Scientist: What surface does this nanobody cover on the AlpA family phage regulatory protein from Variovorax paradoxus? The target sequence may be just one domain. Here are both starting chains, with residues numbered sequentially along each.

Target: MQAARLLQEALTLLCSDSTLPLAQTIRRAPDRLLRLPEVERLTGLRRSAIYEQMRKGIFPRSVKAGQRTTAWPESAVQSWIAERMNERTT

Starting nanobody: QVQLQESGGGLVQAGGSLRLSCAASGTIDDIHWMGWYRQAPGKEREFVAAINIYGATLYADSVKGRFTISRDNAKNTVYLQMNSLKPEDTAVYYCAVYEVDYETARFIRYWGQGTQVTVSS

In silico complex, binder last:
Amino acid sequence: MQAARLLQEALTLLCSDSTLPLAQTIRRAPDRLLRLPEVERLTGLRRSAIYEQMRKGIFPRSVKAGQRTTAWPESAVQSWIAERMNERTT
Amino acid sequence: QVQLQESGGGLVQAGGSLRLSCAASGTIDDIHWMGWYRQAPGKEREFVAAINIYGATLYADSVKGRFTISRDNAKNTVYLQMNSLKPEDTAVYYCAVYEVDYETARFIRYWGQGTQVTVSS
């Protein structure tokens, strides 16, 4: 339930020290958690479509963020979008 | 139905810049994602960049730092500022707008006619 929050906190601690190369540190930067309205804005999907695609295993699964309900890692949502943009077209 | 009109292509020397424009018109309401693809001779069409109605952007790795996508929502127009151009950027550049198919979670793309960009060495 709180695994995504704990992971986010660990990544923040790791990125607070500049002993690592900048490019490596950037790749390990904290992942932002997105709420449903932000996910809708990024993807263009409505709430019902997001949940249907999650049920099908096509859209990234949500996580719980503390006391709040549903959130998505931004990296997962961005990867999903990039995969759709790079699919073969007719 | 959506009609797309690209402009701004041409011939430029390596290291130069060009700015592409694509105006969308038709019966579609707000166009959520707009973008650019390109196709070099003998190669498959490849993704270049995309921008959504709120300004979120995606870039192919080959163009990051050199190309900048932007849009004017009032005009339904997307722009691609191409700086530090290289001969390998030579291609026909296609504007695209996107519709999401809920059943398959795929972006359905509608294409413009393309505009030629040629970068000489």
């Amino acid at each position: 339930m709180q695994a995504a929050r704990l992971l986010q906190e660990a990544l923040t601690l790791l990125c607070s020290d500049s002993t690592l190369p900048l490019a490596q540190t950037i790749r390990r930067a904290p992942d932002r958690l997105l709420r449903l309205p932000e996910v809708e804005r990024l993807t263009g999907l409505r709430r019902s479509a997001i949940y249907e695609q999650m049920r099908k295993g096509i859209f990234p699964r949500s996580v719980k963020a503390g006391q709040r309900t549903t959130a998505w890692p931004e990296s997962a949502v961005q990867s999903w979008i990039a995969e759709r943009m790079n699919e073969r077209t007719t | 139905q959506v009609q797309l009109q690209e402009s701004g292509g041409g011939l430029v020397q390596a290291g130069g810049s060009l700015r592409l424009s694509c105006a969308a018109s038709g019966t579609i309401d707000d166009i959520h994602w707009m973008g650019w693809y390109r196709q070099a001779p003998g190669k498959e069409r490849e993704f270049v960049a995309a921008i959504n109605i709120y300004g979120a952007t995606l870039y192919a790795d080959s163009v990051k730092g050199r190309f900048t996508i932007s849009r004017d929502n009032a005009k339904n127009t997307v722009y691609l500022q191409m700086n530090s151009l290289k001969p390998e950027d030579t291609a026909v550049y296609y504007c695209a707008v996107y519709e999401v198919d809920y059943e398959t979670a795929r972006f359905i793309r509608y294409w413009g006619q393309g505009t030629q960009v040629t970068v000489s060495s």

Colleague: It covers a mostly helical patch. One helix offers target residues E40 to T43, a loop follows with G44, L45 and R46, and the next helix adds A49 and Q53. Beside them lies a later helix with W80, I81, R84 and M85, then a tail with E87 and T89. So there are greasy side chains, positive charges and exposed backbone to satisfy.

Scientist: And how does the starting nanobody meet it?

Colleague: CDR1 and CDR2 sit largely over R41, L42 and G44, while W33 also reaches I81 and M85. CDR3 spans the rest, with F107 against W80, R84 and M85. Keep in mind that all of these structures and binding effects come from computation; none has been measured.

Scientist: The first candidate is Y98→W/V100→H/T104→S/A105→L, all in CDR3. In the baseline, Y98 packs on target M85 and A105 on Q53. V100 grazes T43 and L45, and T104 grazes Q53. What happens?

Colleague: It is inferior by the score, so the starting design stays the baseline. The model finds no dependable pose, which leaves no new contacts to read. Leucine and tryptophan are both bulkier than what they replace, and crowding is possible, but four mutations moved together and none can be singled out.

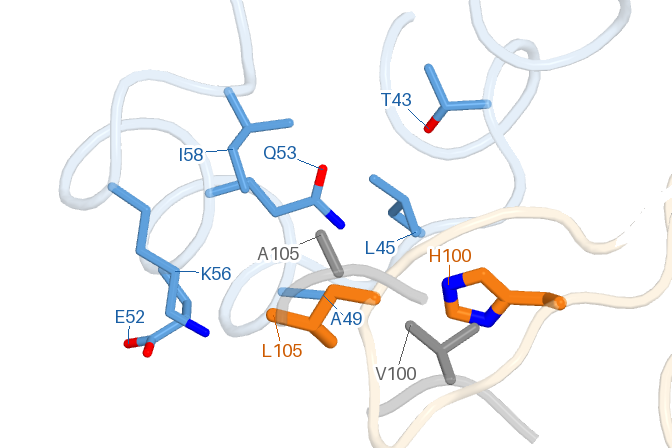
Close-up of A105→L and V100→H near target residues T43, L45, A49, E52, Q53, K56 and I58, with old side chains gray, new ones orange and the target's blue. Only one of the repeated predictions is pictured each time, with dashes for its possible hydrogen bonds; the description keeps to bonds found in a majority of the models.

Scientist: Next is Y98→F/F107→Y, which removes a hydroxyl at one CDR3 position and adds one at another. Y98 packs on M85; F107 packs on W80, R84 and M85.

Colleague: The predicted effect is positive, and this pair becomes the baseline. F98 still packs on M85. Y107 keeps its old neighbors, adds T43, and its side chain hydrogen-bonds to T43's backbone. Elsewhere, H32 gains a hydrogen bond to L42's backbone and packing on T43, and L58 reaches M85. The new polar contact at 107 may help, though the pair doesn't separate the two mutations.

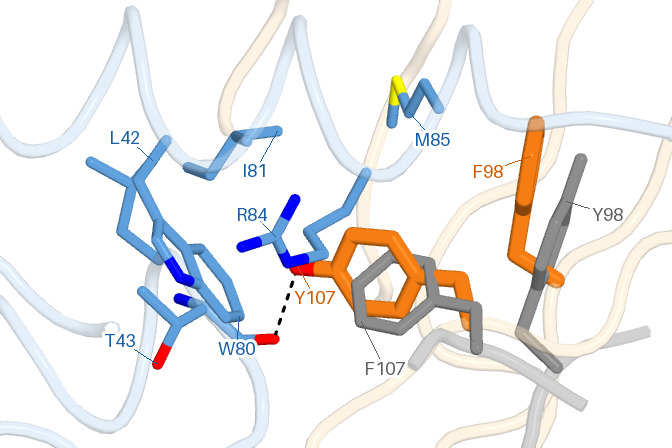
Close-up of F107→Y and Y98→F with target residues L42, T43, W80, I81, R84 and M85.

Scientist: Now H32→N/W33→Y/N52→Y/Y107→Q. H32 bonds to the backbone of R41, L42 and G44 and packs on T43 and G44. W33 bonds to L42's backbone and packs on L42, I81 and M85. N52 bonds to the backbone of R41 and L42, and Y107 has the contacts you just described.

Colleague: This candidate scores far below the baseline, which is unchanged. The predicted complex loses its definition, so any replacement contacts are unknown. Glutamine at 107 gives up an aromatic ring, a plausible cost, but the four mutations can't be untangled.

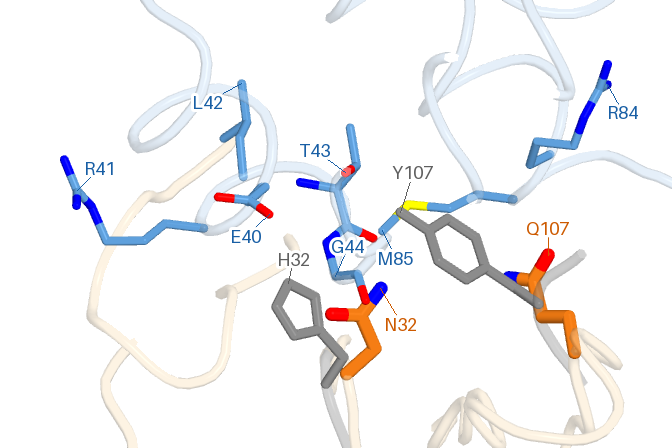
Close-up of Y107→Q and H32→N, the variant laid onto the earlier design's pose, with target residues E40, R41, L42, T43, G44, R84 and M85.

Scientist: What about H32→N/A50→N/A105→Y/R109→V? H32 is as before, A50 packs on M85, and A105 packs on L45 and Q53. R109 hydrogen-bonds to the backbone of M85 and E87.

Colleague: The predicted effect is strongly negative, and the baseline holds. Again the model can't place the binder reliably. Valine can't make the side-chain hydrogen bonds that arginine made, which may matter, yet three other mutations share the blame.

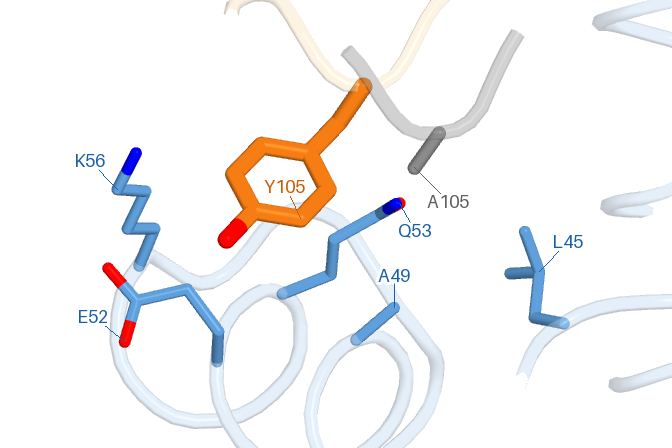
Close-up of A105→Y with target residues L45, A49, E52, Q53 and K56.

Scientist: A smaller set: H32→Y/Y107→V. The first position covers T43 and G44 and bonds to nearby backbone; the second bonds to T43's backbone and packs on T43, W80, R84 and M85.

Colleague: It is far inferior by the score, so the baseline stays. No trustworthy pose emerges. Valine has neither the ring nor the hydroxyl of tyrosine, a likely handicap at 107, but the contribution of Y32 remains unresolved.

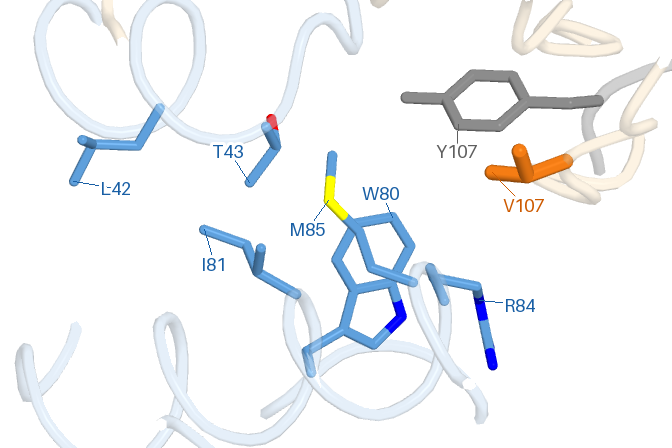
Close-up of Y107→V with target residues L42, T43, W80, I81, R84 and M85.

Scientist: Here is a single mutation in CDR2, N52→K. The asparagine side chain hydrogen-bonds to the backbone of R41 and L42. Can lysine stand in?

Colleague: Not according to the predictions: it scores far below the baseline, which remains in place. The binding pose becomes uncertain, so lysine's contacts can't be described. Its longer, charged side chain is probably a poor substitute for a compact, neutral amide here.

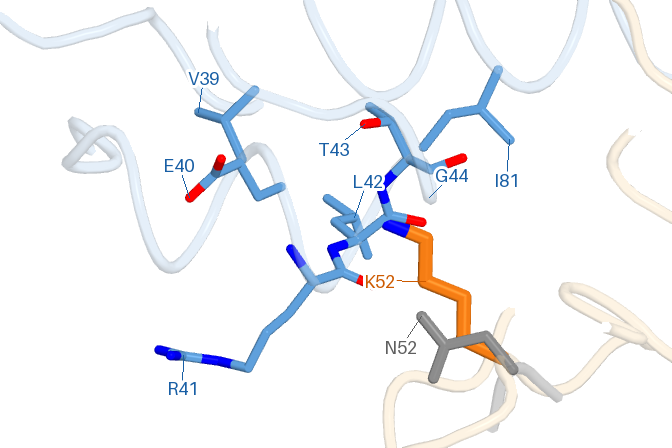
Close-up of N52→K, the variant laid onto the earlier design's pose, with target residues V39, E40, R41, L42, T43, G44 and I81.

Scientist: Then W33→M/N52→Y/Y54→Q/A105→F. W33 packs on L42, I81 and M85 and bonds to L42's backbone; N52 bonds to the backbone of R41 and L42. Y54 packs on R41, and A105 on L45 and Q53.

Colleague: The predicted effect is negative by a wide margin, and the baseline is kept. The modelled interface is too uncertain to interpret. Tyrosine lacks asparagine's amide at 52, which may contribute, but the other three mutations could matter too.

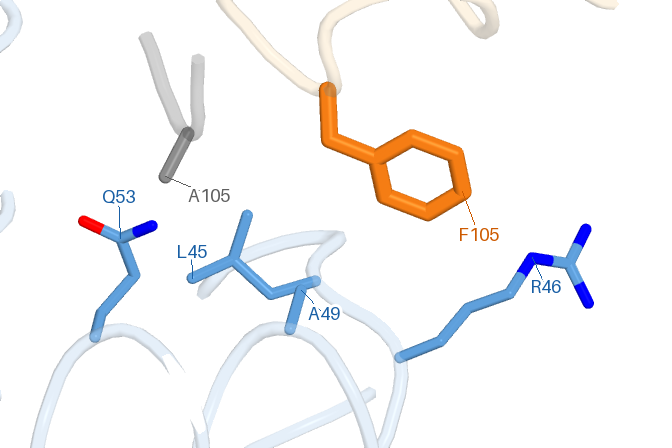
Close-up of A105→F, the variant laid onto the earlier design's pose, with target residues L45, R46, A49 and Q53.

Scientist: Back to CDR1 with H32→F alone. Histidine bonds to the backbone of R41, L42 and G44 while packing on T43 and G44. Phenylalanine would give up all three hydrogen bonds.

Colleague: It is far superior by the score and becomes the baseline. F32 packs on L42, T43 and G44, while W33 loses its hydrogen bond to L42's backbone. A nonpolar ring apparently suits this spot better than a polar one, even with fewer hydrogen bonds counted.

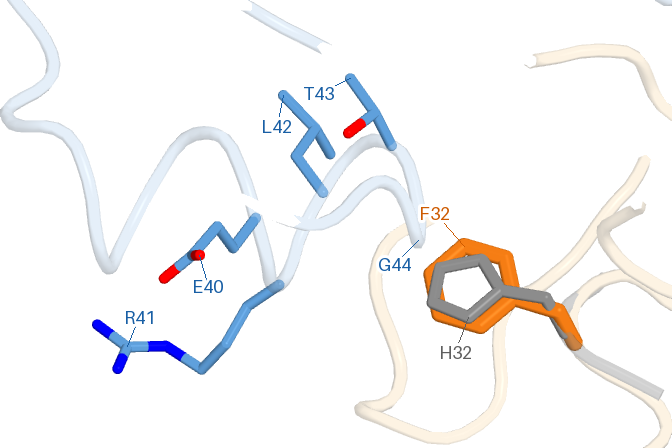
Close-up of H32→F with target residues E40, R41, L42, T43 and G44.

Scientist: Its neighbor is next: W33→H. In this baseline, tryptophan packs on I81 and M85.

Colleague: The candidate scores below the baseline, so W33 stays. H33 still packs on M85 but no longer on I81. Histidine is smaller and more polar, so it probably fills this greasy site less well.

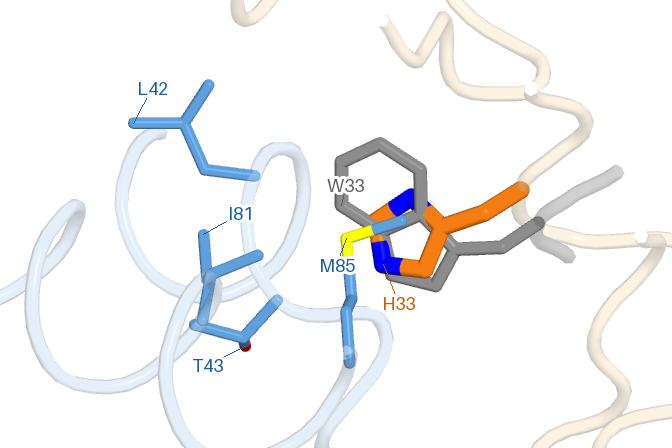
Close-up of W33→H with target residues L42, T43, I81 and M85.

Scientist: A105→L now comes by itself. The alanine packs on L45 and Q53. Does more hydrophobic surface help?

Colleague: The predicted effect is strongly negative, and the baseline doesn't move. L105 packs on A49 instead of L45 and Q53. Y102 gains a side-chain hydrogen bond to G44's backbone, but that doesn't rescue the score. The likely issue is size: this position seems to prefer a small side chain.

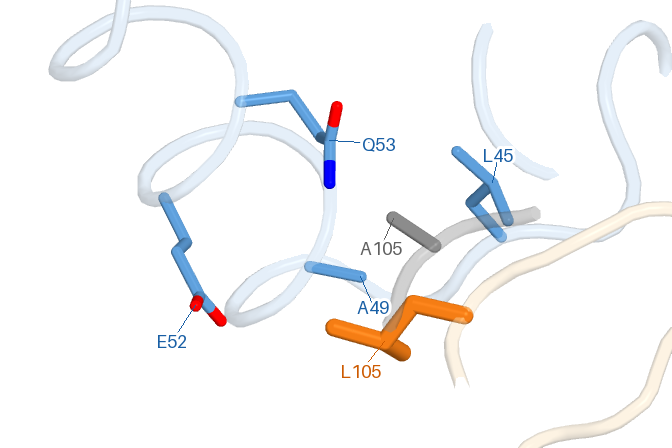
Close-up of A105→L with target residues L45, A49, E52 and Q53.

Scientist: Y107→F isolates one hydroxyl. The tyrosine bonds to T43's backbone and packs on W80, I81, R84 and M85.

Colleague: It lands far below the baseline by the score, so Y107 is retained. F107 still packs on W80, R84 and M85, but loses the hydrogen bond to T43 and the packing on I81. Since the ring remains, the hydroxyl appears to be worth a lot here.

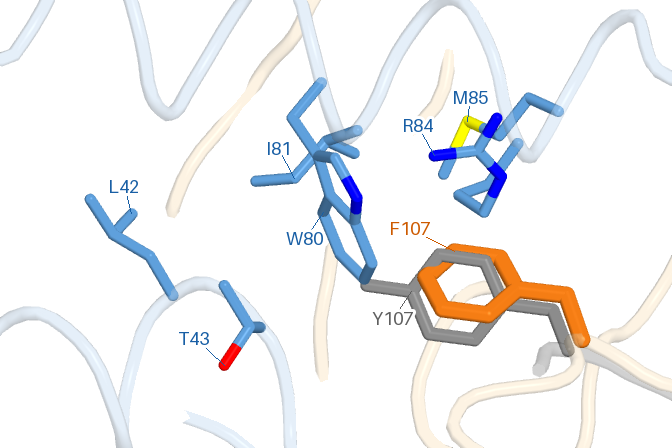
Close-up of Y107→F with target residues L42, T43, W80, I81, R84 and M85.

Scientist: A broader candidate: I28→T/F98→Y/Y102→E/E103→S. F98 packs on M85 and Y102 on R46. I28 and E103 have no lasting contact with the target.

Colleague: The predicted effect is positive, and this becomes the baseline. Y98 keeps M85 and adds a side-chain hydrogen bond to its backbone. E102 packs on L45 and R46 and bonds to R46's backbone; T28 and S103 still make no lasting contact. Some contacts disappear: Y37's bond to M85, N52's bond to L42, and Y107's packing on W80. A negative side chain beside positive R46 is a plausible benefit, but the four mutations share the credit.

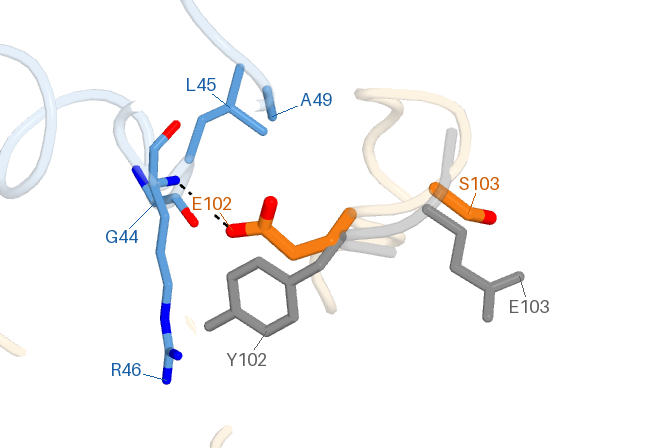
Close-up of Y102→E and E103→S with target residues G44, L45, R46 and A49.

Scientist: Y98→H/T104→D tests that region again. Y98 packs on M85 and bonds to its backbone, while T104 only grazes Q53.

Colleague: This one is inferior by the score, and the baseline stands. H98 has just a faint contact with M85, and D104 still only grazes Q53. Y107 also loses I81. There are gains, with Y37 bonding to M85's backbone, F47 packing on M85, and A105's own backbone bonding to R84. Histidine's smaller, more polar ring may suit M85 less well, though T104→D could also contribute.

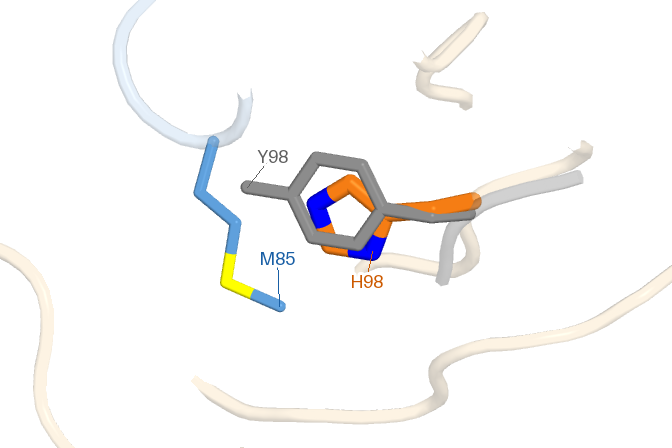
Close-up of Y98→H with target residue M85.

Scientist: How about I108→L, a swap between two similar greasy side chains? I108 has only a light touch on T89.

Colleague: The predicted effect is negative, so I108 remains. L108 loses even that light touch. Size and polarity hardly change, and such a small contact doesn't convincingly explain the result.

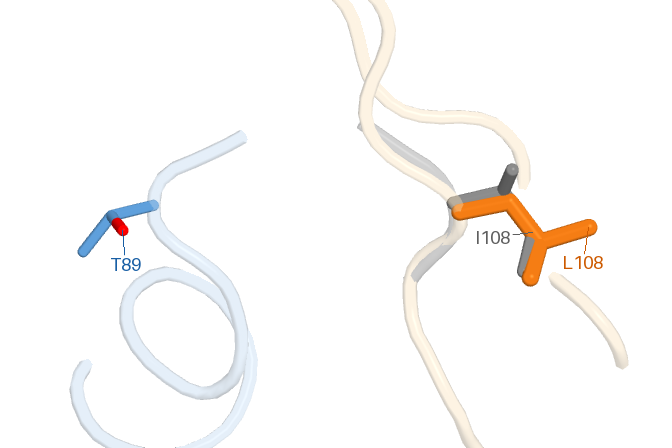
Close-up of I108→L with target residue T89.

Scientist: The same mutation returns with a CDR2 partner: A56→P/I108→L. A56 lightly touches L42, and I108 lightly touches T89.

Colleague: The score is essentially level with the baseline, which is kept. P56 packs on L42, E102 forms a salt bridge with R46, and Y107 regains W80, while L108 has no lasting contact. Because I108→L alone scores lower, A56→P may offset its cost, perhaps through the added nonpolar contact. A56→P alone remains untested.

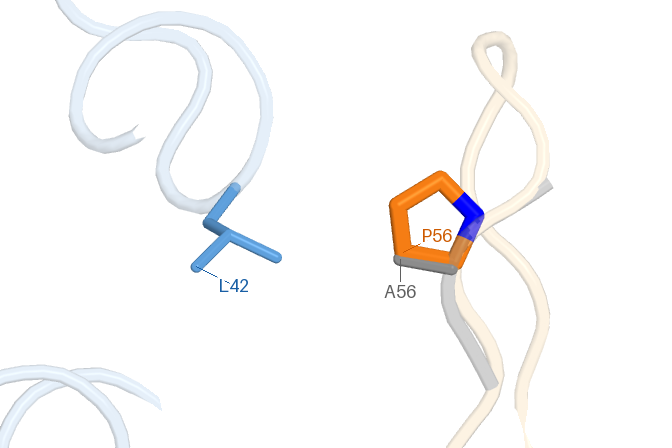
Close-up of A56→P with target residue L42.

Scientist: Y54→W enlarges an aromatic side chain in CDR2. The tyrosine packs on R41.

Colleague: The predicted effect is neutral, and the baseline continues. W54 packs on R41 as well. Both are large aromatics, so either ring seems able to cover that arginine.

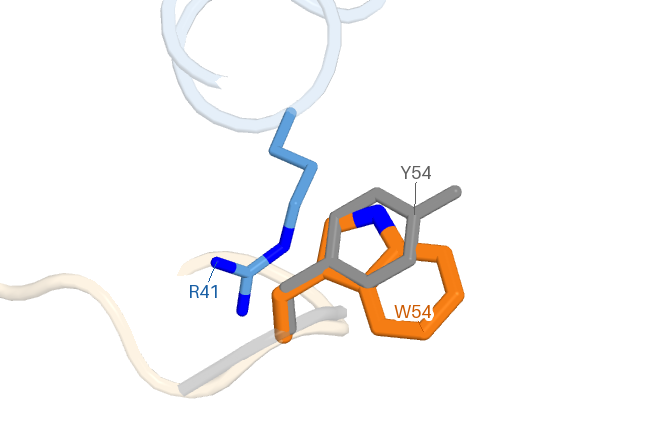
Close-up of Y54→W with target residue R41.

Scientist: N52→S keeps a polar group but shortens the side chain. In the present baseline, N52 bonds to R41's backbone.

Colleague: It is inferior by a large margin, so the asparagine stays. S52 makes no lasting contact with the target. Serine is probably too short to replace the lost hydrogen bond.

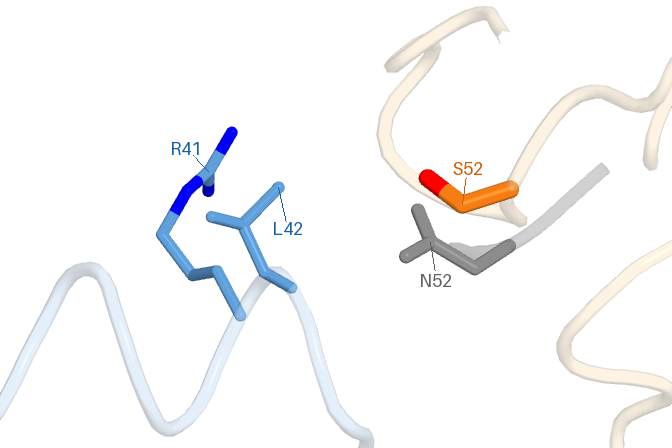
Close-up of N52→S with target residues R41 and L42.

Scientist: And R106→L? The arginine forms a salt bridge with E87 in the target's tail.

Colleague: The candidate scores far below the baseline, which keeps R106. L106 only brushes E87. L58 loses M85, Y98 loses its bond to M85's backbone, and A105 trades L45 for W80. Y37 does gain a bond to M85's backbone. Leucine has no charge to pair with E87, the most direct likely reason.

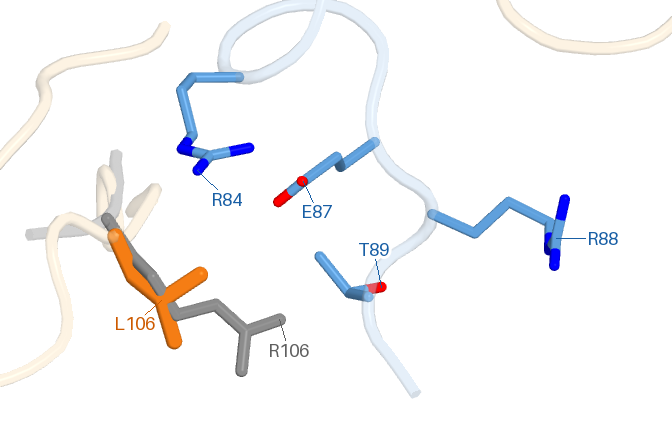
Close-up of R106→L with target residues R84, E87, R88 and T89.

Scientist: So which design finishes as the overall best?

Colleague: The one carrying I28→T/H32→F/Y102→E/E103→S/F107→Y relative to the start, with Y98 back to its original tyrosine. It scores far above the starting design, and its modelled interface is confident.

Final nanobody: QVQLQESGGGLVQAGGSLRLSCAASGTTDDIFWMGWYRQAPGKEREFVAAINIYGATLYADSVKGRFTISRDNAKNTVYLQMNSLKPEDTAVYYCAVYEVDESTARYIRYWGQGTQVTVSS

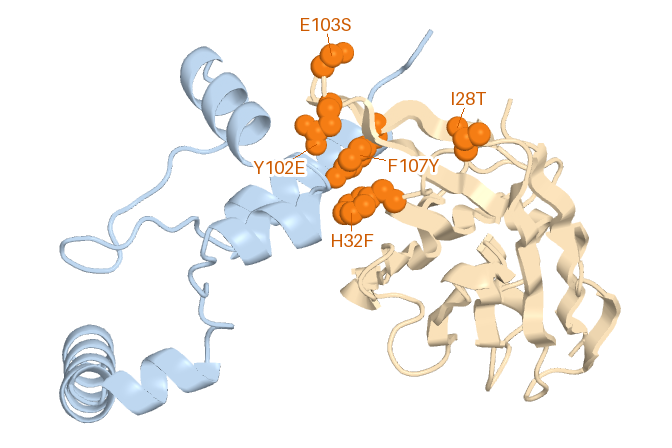
The whole final complex, with the target pale blue, the binder pale orange, and the side chains that differ from the start as orange spheres.

Scientist: What, then, does this target want from a binder?

Colleague: In CDR1, the predictions favor a nonpolar aromatic at 32 over L42, T43 and G44, and a broad tryptophan at 33 against I81 and M85. In CDR2, they favor asparagine at 52 for R41's backbone; lysine and serine each fail alone. A large aromatic at 54 suits R41, with tyrosine and tryptophan about equal.

Scientist: And in CDR3?

Colleague: Tyrosine at 107 is the clearest case: its ring covers I81, R84 and M85, and its hydroxyl supports a bond to T43's backbone. R106 should keep its positive charge for E87, and A105 should stay small near L45 and Q53. Y98 against M85 and E102 beside R46 look favorable, but their mutations came in groups, so that advice is tentative. So is keeping R109, which bonds to M85's backbone.

Scientist: What should a designer avoid?

Colleague: The predictions speak against trading W33 for a smaller polar ring, enlarging A105, or removing the charge at 106 or the hydroxyl at 107. They also advise against assuming that more hydrogen bonds always help: F32 has fewer than H32, yet is predicted to be far better. I108 is best left alone too, though the contacts don't show why.